User: What chemical problem does this site on a DUF4157 domain-containing protein, from an unclassified Caudoviricetes virus, pose for a minibinder?

Reply: Greasy side chains lie among charged groups and exposed backbone, so a binder must cover the former while offering polar partners to the latter. Every structure and binding verdict here is computed, not measured.

User: The target sequence is: MVIWESFARLLAKKVLGLLAREYMEYEGEKVEILFVRRLIPGWAWAQTWGRVILVRADHGDENSLNFLLRHEVVHVRQWKKYGFFFPFAYLFSSVKAFLSGKHPYYDNEFEAEAYKRG

The starting binder is: QSVFERLAEKLSAQYSPEERAELARQARELGERTGNERLLALVDEYEAENTPAAWMRLFSETLAEERRQ

What happens with Leu7Ile, Lys10Arg and Ala64Asp in the binder?

Reply: Together they are predicted to impair binding greatly. Leu7 originally rests against target Glu22 and Ile33, Lys10 forms a salt bridge with Glu22, and Ala64 grazes target Asp58. The variant has no reliable pose, and no single change can be blamed. The starting design stays.

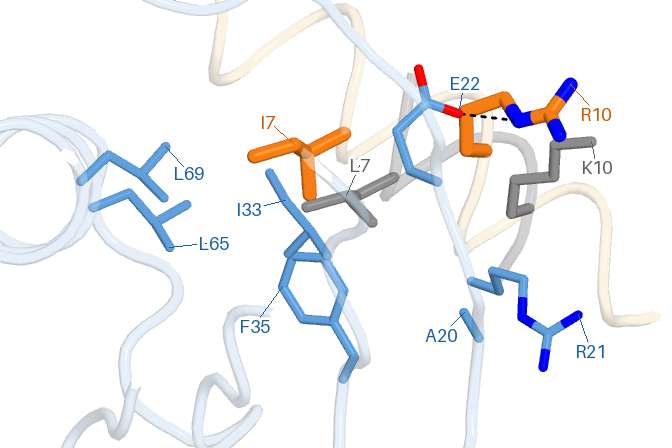
Leu7Ile and Lys10Arg near target Glu22 and Ile33, with old side chains gray, new ones orange and target residues blue. Only one of the repeated predictions is pictured each time, with dashes for its possible hydrogen bonds; the description keeps to bonds found in a majority of the models.

User: What about Ser2Asn, in the loop before the first helix?

Reply: This is expected to be a stronger binder, and becomes the best design so far. Both side chains hydrogen-bond to target Glu62, though the longer amide may seat the binder better: its Met56 now touches target Gly60, and its Ser60 touches target Asp58.

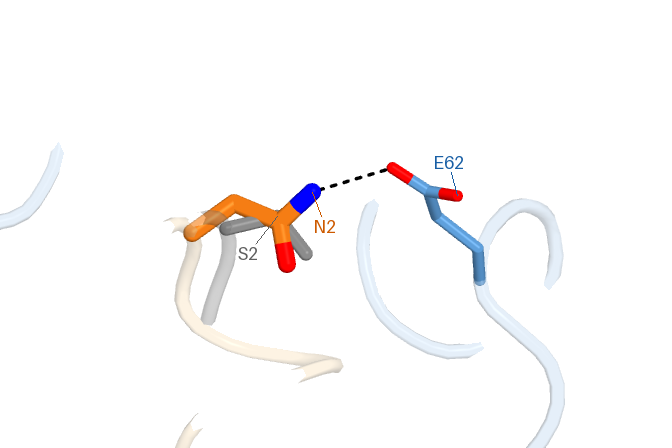
Ser2Asn beside target Glu62.

User: And Arg6Tyr, in the first helix?

Reply: It is predicted to impair binding, so Arg6 stays. Tyrosine reaches target Met24 and hydrogen-bonds to Glu22, but gives up arginine's salt bridge to Glu22 and bond to the Tyr23 backbone. Binder Lys10 loses its salt bridge too. The added packing apparently does not compensate here.

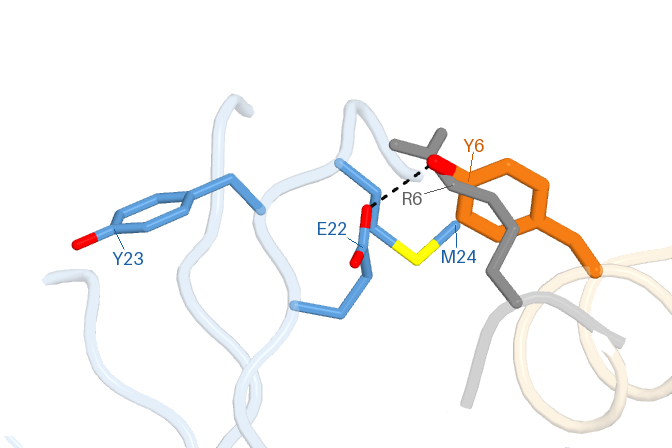
Arg6Tyr with target Glu22, Tyr23 and Met24.

User: How does Met56Gln, in the fourth helix, fare?

Reply: A much weaker binder is expected, and it is dropped. Methionine lies against target Phe35 and Gly60, whereas glutamine hydrogen-bonds to the target's Ala57 backbone. A polar amide probably cannot replace greasy contact with that ring.

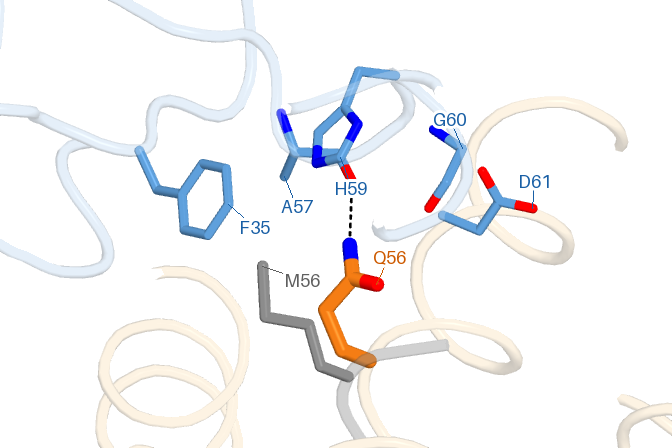
Met56Gln near target Phe35, Ala57 and Gly60.

User: What does Phe4Arg do?

Reply: It is predicted to impair binding severely and is discarded. The first-helix ring covers target Gly60, Asp61 and Glu62. Arginine might seem suited to those acids, yet no dependable pose emerges, suggesting that the flat surface matters more than opposite charge.

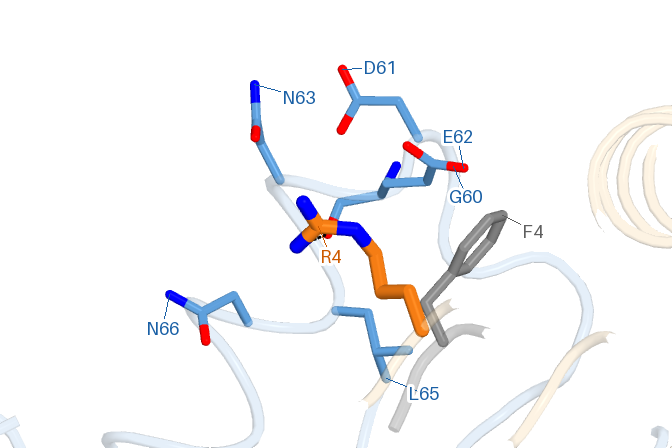
Phe4Arg beside target Gly60, Asp61 and Glu62.

User: And Leu63Met, in the fourth helix?

Reply: This variant is expected to be a far weaker binder, so Leu63 remains. Methionine keeps leucine's contacts with target Ala57 and Asp58 and adds Arg37. Those contacts do not explain the loss.

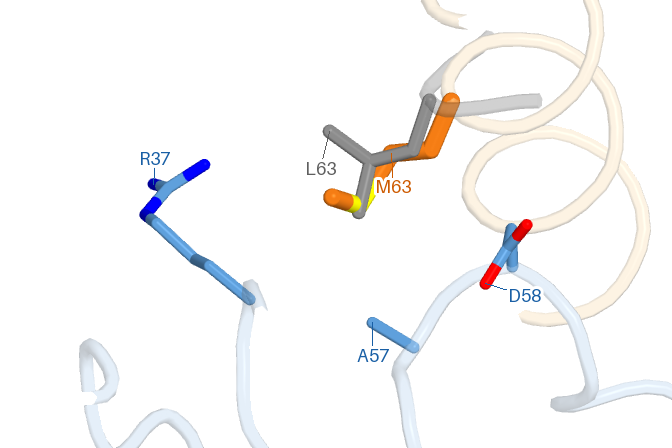
Leu63Met with target Arg37, Ala57 and Asp58.

User: Suppose Arg6Leu, Ser60Leu and Ala64Glu come together?

Reply: The trio is predicted to impair binding sharply and is set aside. No trustworthy pose forms. Leucines cannot supply Arg6's salt bridge to target Glu22 or the hydroxyl of Ser60, which bonds to the target backbone at Ala57 and Gly60. Glu64 may also repel target Asp58.

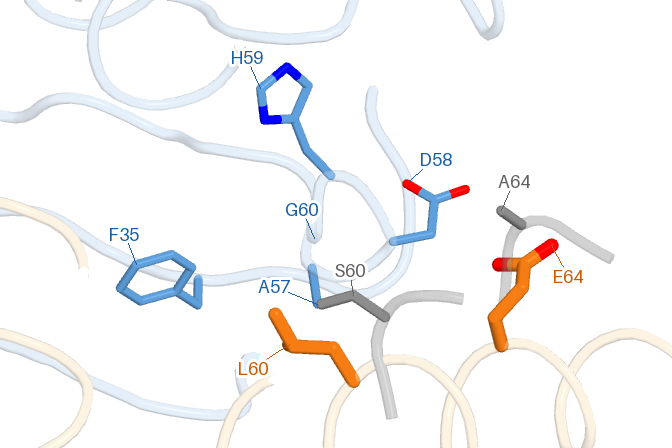
Ser60Leu and Ala64Glu near target Ala57, Asp58 and Gly60.

User: What about Arg6Gln, Leu63Asn and Ala64Glu?

Reply: Expect a much weaker binder, so none is kept. The model cannot place it reliably. The changes remove a positive charge beside target Glu22, make the contact with target Ala57 polar and put an acid near target Asp58. Any could contribute.

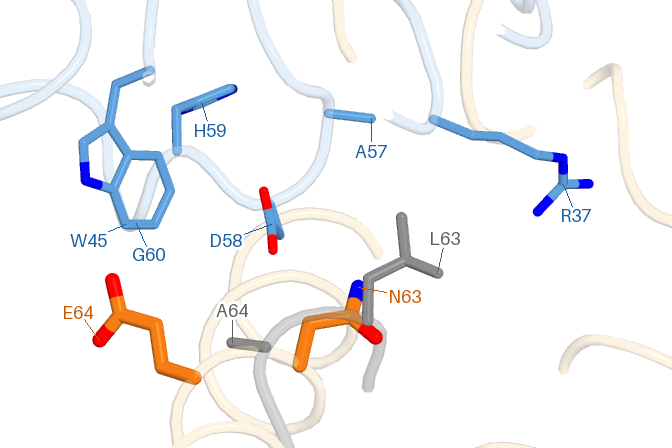
Leu63Asn and Ala64Glu near target Ala57 and Asp58.

User: How about Asn2Ile?

Reply: Isoleucine is predicted to impair binding, and Asn2 stays. The hydrogen bond to target Glu62 disappears, leaving this position without a lasting contact. Binder Arg57 pairs with Glu62 instead, but that seems insufficient.

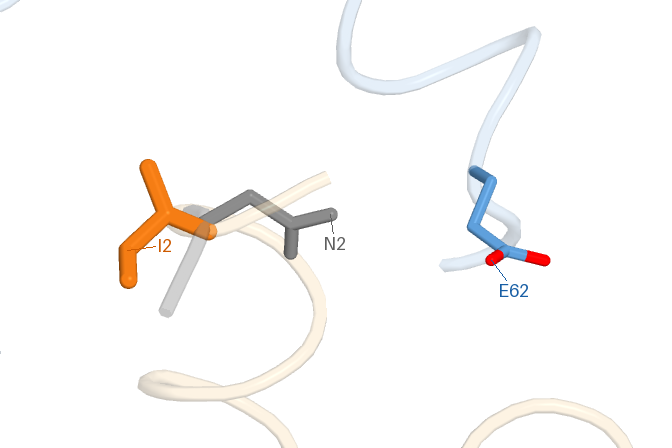
Asn2Ile beside target Glu62.

User: And Ser60Asn?

Reply: It is expected to be a far weaker binder and is rejected. Asparagine still bonds to the target backbone at Ala57 and Gly60, but its packing shifts from Asp58 to Ala57, and binder Met56 leaves target Gly60. The extra bulk may disturb a close fit.

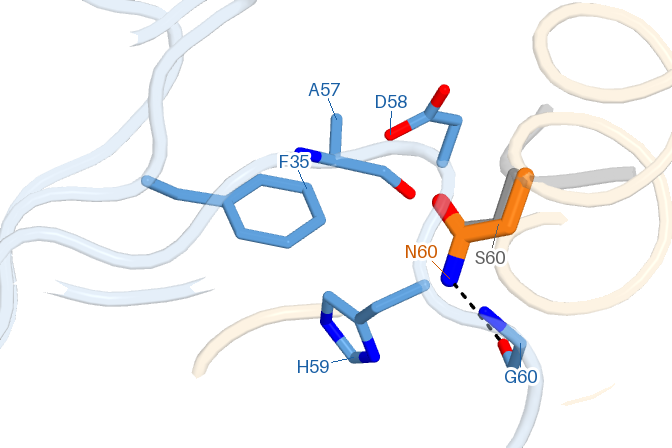
Ser60Asn among target Ala57, Asp58 and Gly60.

User: What of Tyr15Arg, in the loop after the first helix?

Reply: This change is predicted to improve binding, giving a new best design so far. Tyrosine only brushes target Leu19 and Arg37, and arginine holds no persistent contact in this model. Binder Ser60 gains a bond to the target's His59 backbone, but the cause of the improvement is unclear.

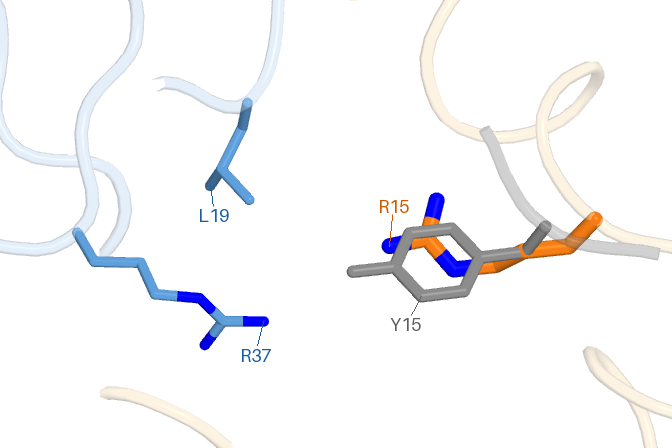
Tyr15Arg near target Leu19 and Arg37.

User: How do Arg6Tyr, Leu11Phe and Leu63Met fare together?

Reply: The variant is expected to be a stronger binder, and all are carried into the best design so far. Tyr6 loses the salt bridge to target Glu22 but keeps the Tyr23 backbone bond and adds Met24. In the first helix, Phe11 retains leucine's contacts with target Leu19 and Phe35 and adds Ala20. Met63 still meets target Ala57 and Asp58.

Broader aromatic coverage may help. Still, Arg6Tyr and Leu63Met are each unfavorable alone in the earlier design, and Leu11Phe is never isolated, so credit belongs to the combination.

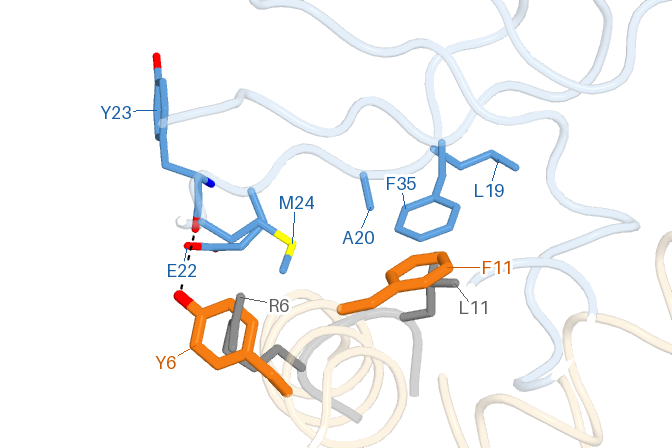
Arg6Tyr and Leu11Phe against target Leu19, Ala20, Glu22, Met24 and Phe35.

User: What follows from Gln14Met, Phe59Leu and Arg67Leu?

Reply: They are predicted to impair binding heavily and are not retained. Beforehand, Gln14 and Arg67 bond to the target backbone at Arg21 and Gly42 respectively, while Phe59 covers target Leu19. No credible pose remains, perhaps because the replacements are nonpolar or smaller, though their effects cannot be separated.

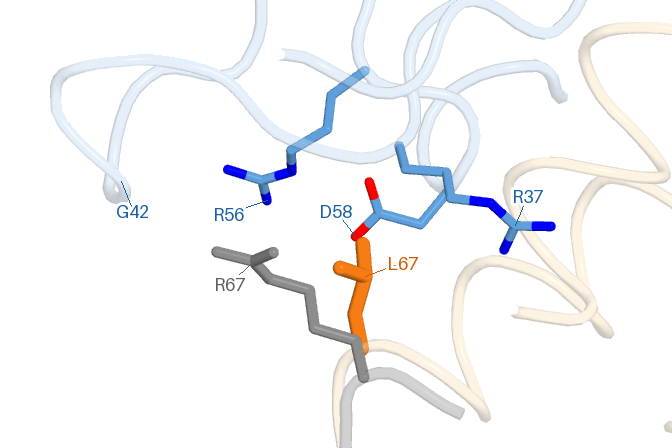
Arg67Leu near target Gly42 and Arg56, with the variant laid onto the earlier design's pose.

User: And Val3Ser, Arg15Tyr and Met63Ile?

Reply: A much weaker binder is expected, leaving the best design so far unchanged. Position 3 keeps target Tyr26 but loses Met24, and position 63 keeps target Asp58 but loses Ala57. At position 15, both residues bond to the target's Leu19 backbone in these models. Reduced packing may be responsible, along with binder Asn2 releasing target Glu62.

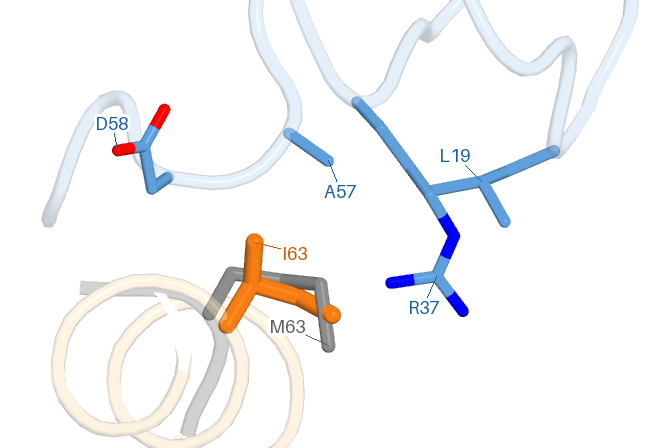
Met63Ile near target Ala57 and Asp58.

User: What does Ser60Leu do alone?

Reply: It is predicted to impair binding greatly, so serine stays. Leucine gains contact with target Phe35 but forfeits the backbone bonds, now at target Gly60 and Asp61. Binder Met56 again leaves target Gly60. Taken with asparagine's result, this suggests a need for something both small and polar.

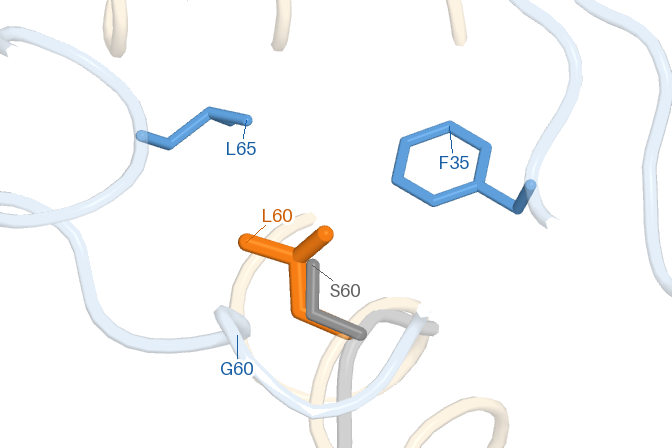
Ser60Leu near target Phe35 and Gly60, with the old binder laid onto the new pose.

User: And Arg67Leu by itself?

Reply: This is expected to be a far weaker binder and is dropped. Arginine, in the fourth helix, lies against target Arg56 and bonds to the target's Gly42 backbone; leucine yields no convincing pose. Arginine's reach and hydrogen bonding apparently outweigh repulsion between the like charges.

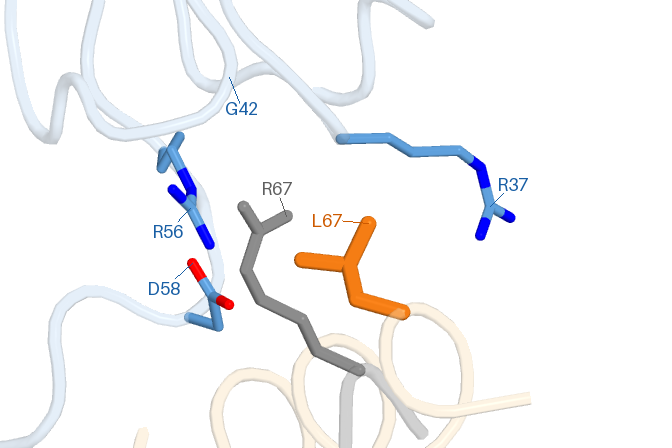
Arg67Leu beside target Gly42 and Arg56.

User: Which design is best overall?

Reply: The one carrying Ser2Asn, Arg6Tyr, Leu11Phe, Tyr15Arg and Leu63Met. It has a confidently modelled interface and is expected to be a much stronger binder than the start.

Its sequence is: QNVFEYLAEKFSAQRSPEERAELARQARELGERTGNERLLALVDEYEAENTPAAWMRLFSETMAEERRQ

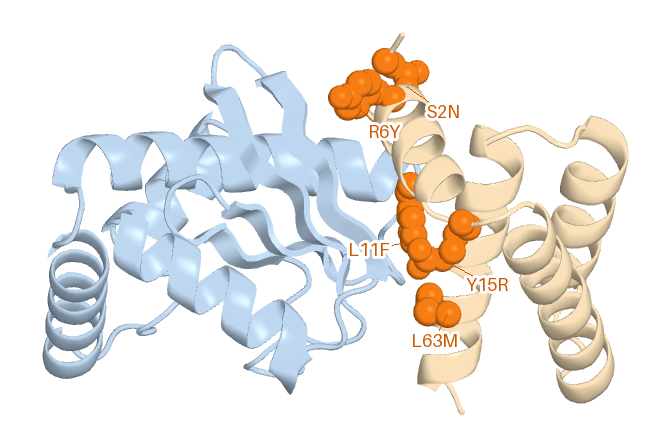
The final complex, with the target pale blue, the binder pale orange and side chains differing from the start as orange spheres.

User: What does this target want from a binder?

Reply: The predictions favor greasy coverage from the first and fourth helices. Binder Val3, Tyr6, Leu7, Phe11, Met56 and Phe59 collectively cover target Leu19, Ala20, Met24, Tyr26 and Phe35, while Phe4 lays its ring against target Asp61 and Glu62. Tyr6 and Met63 are favored only as part of the combination with Phe11.

They also favor well-placed polar groups: Asn2 for target Glu62, a small Ser60 against the target's Gly60 loop, and a long Arg67 reaching the target's Gly42 backbone. Arg15 is preferred to tyrosine, for uncertain reasons.

They disfavor arginine at binder position 4, a polar amide at 56, extra bulk at 60, and greasy replacements at 2 or 67. Acids at 64 are suspect, but appear only alongside other changes.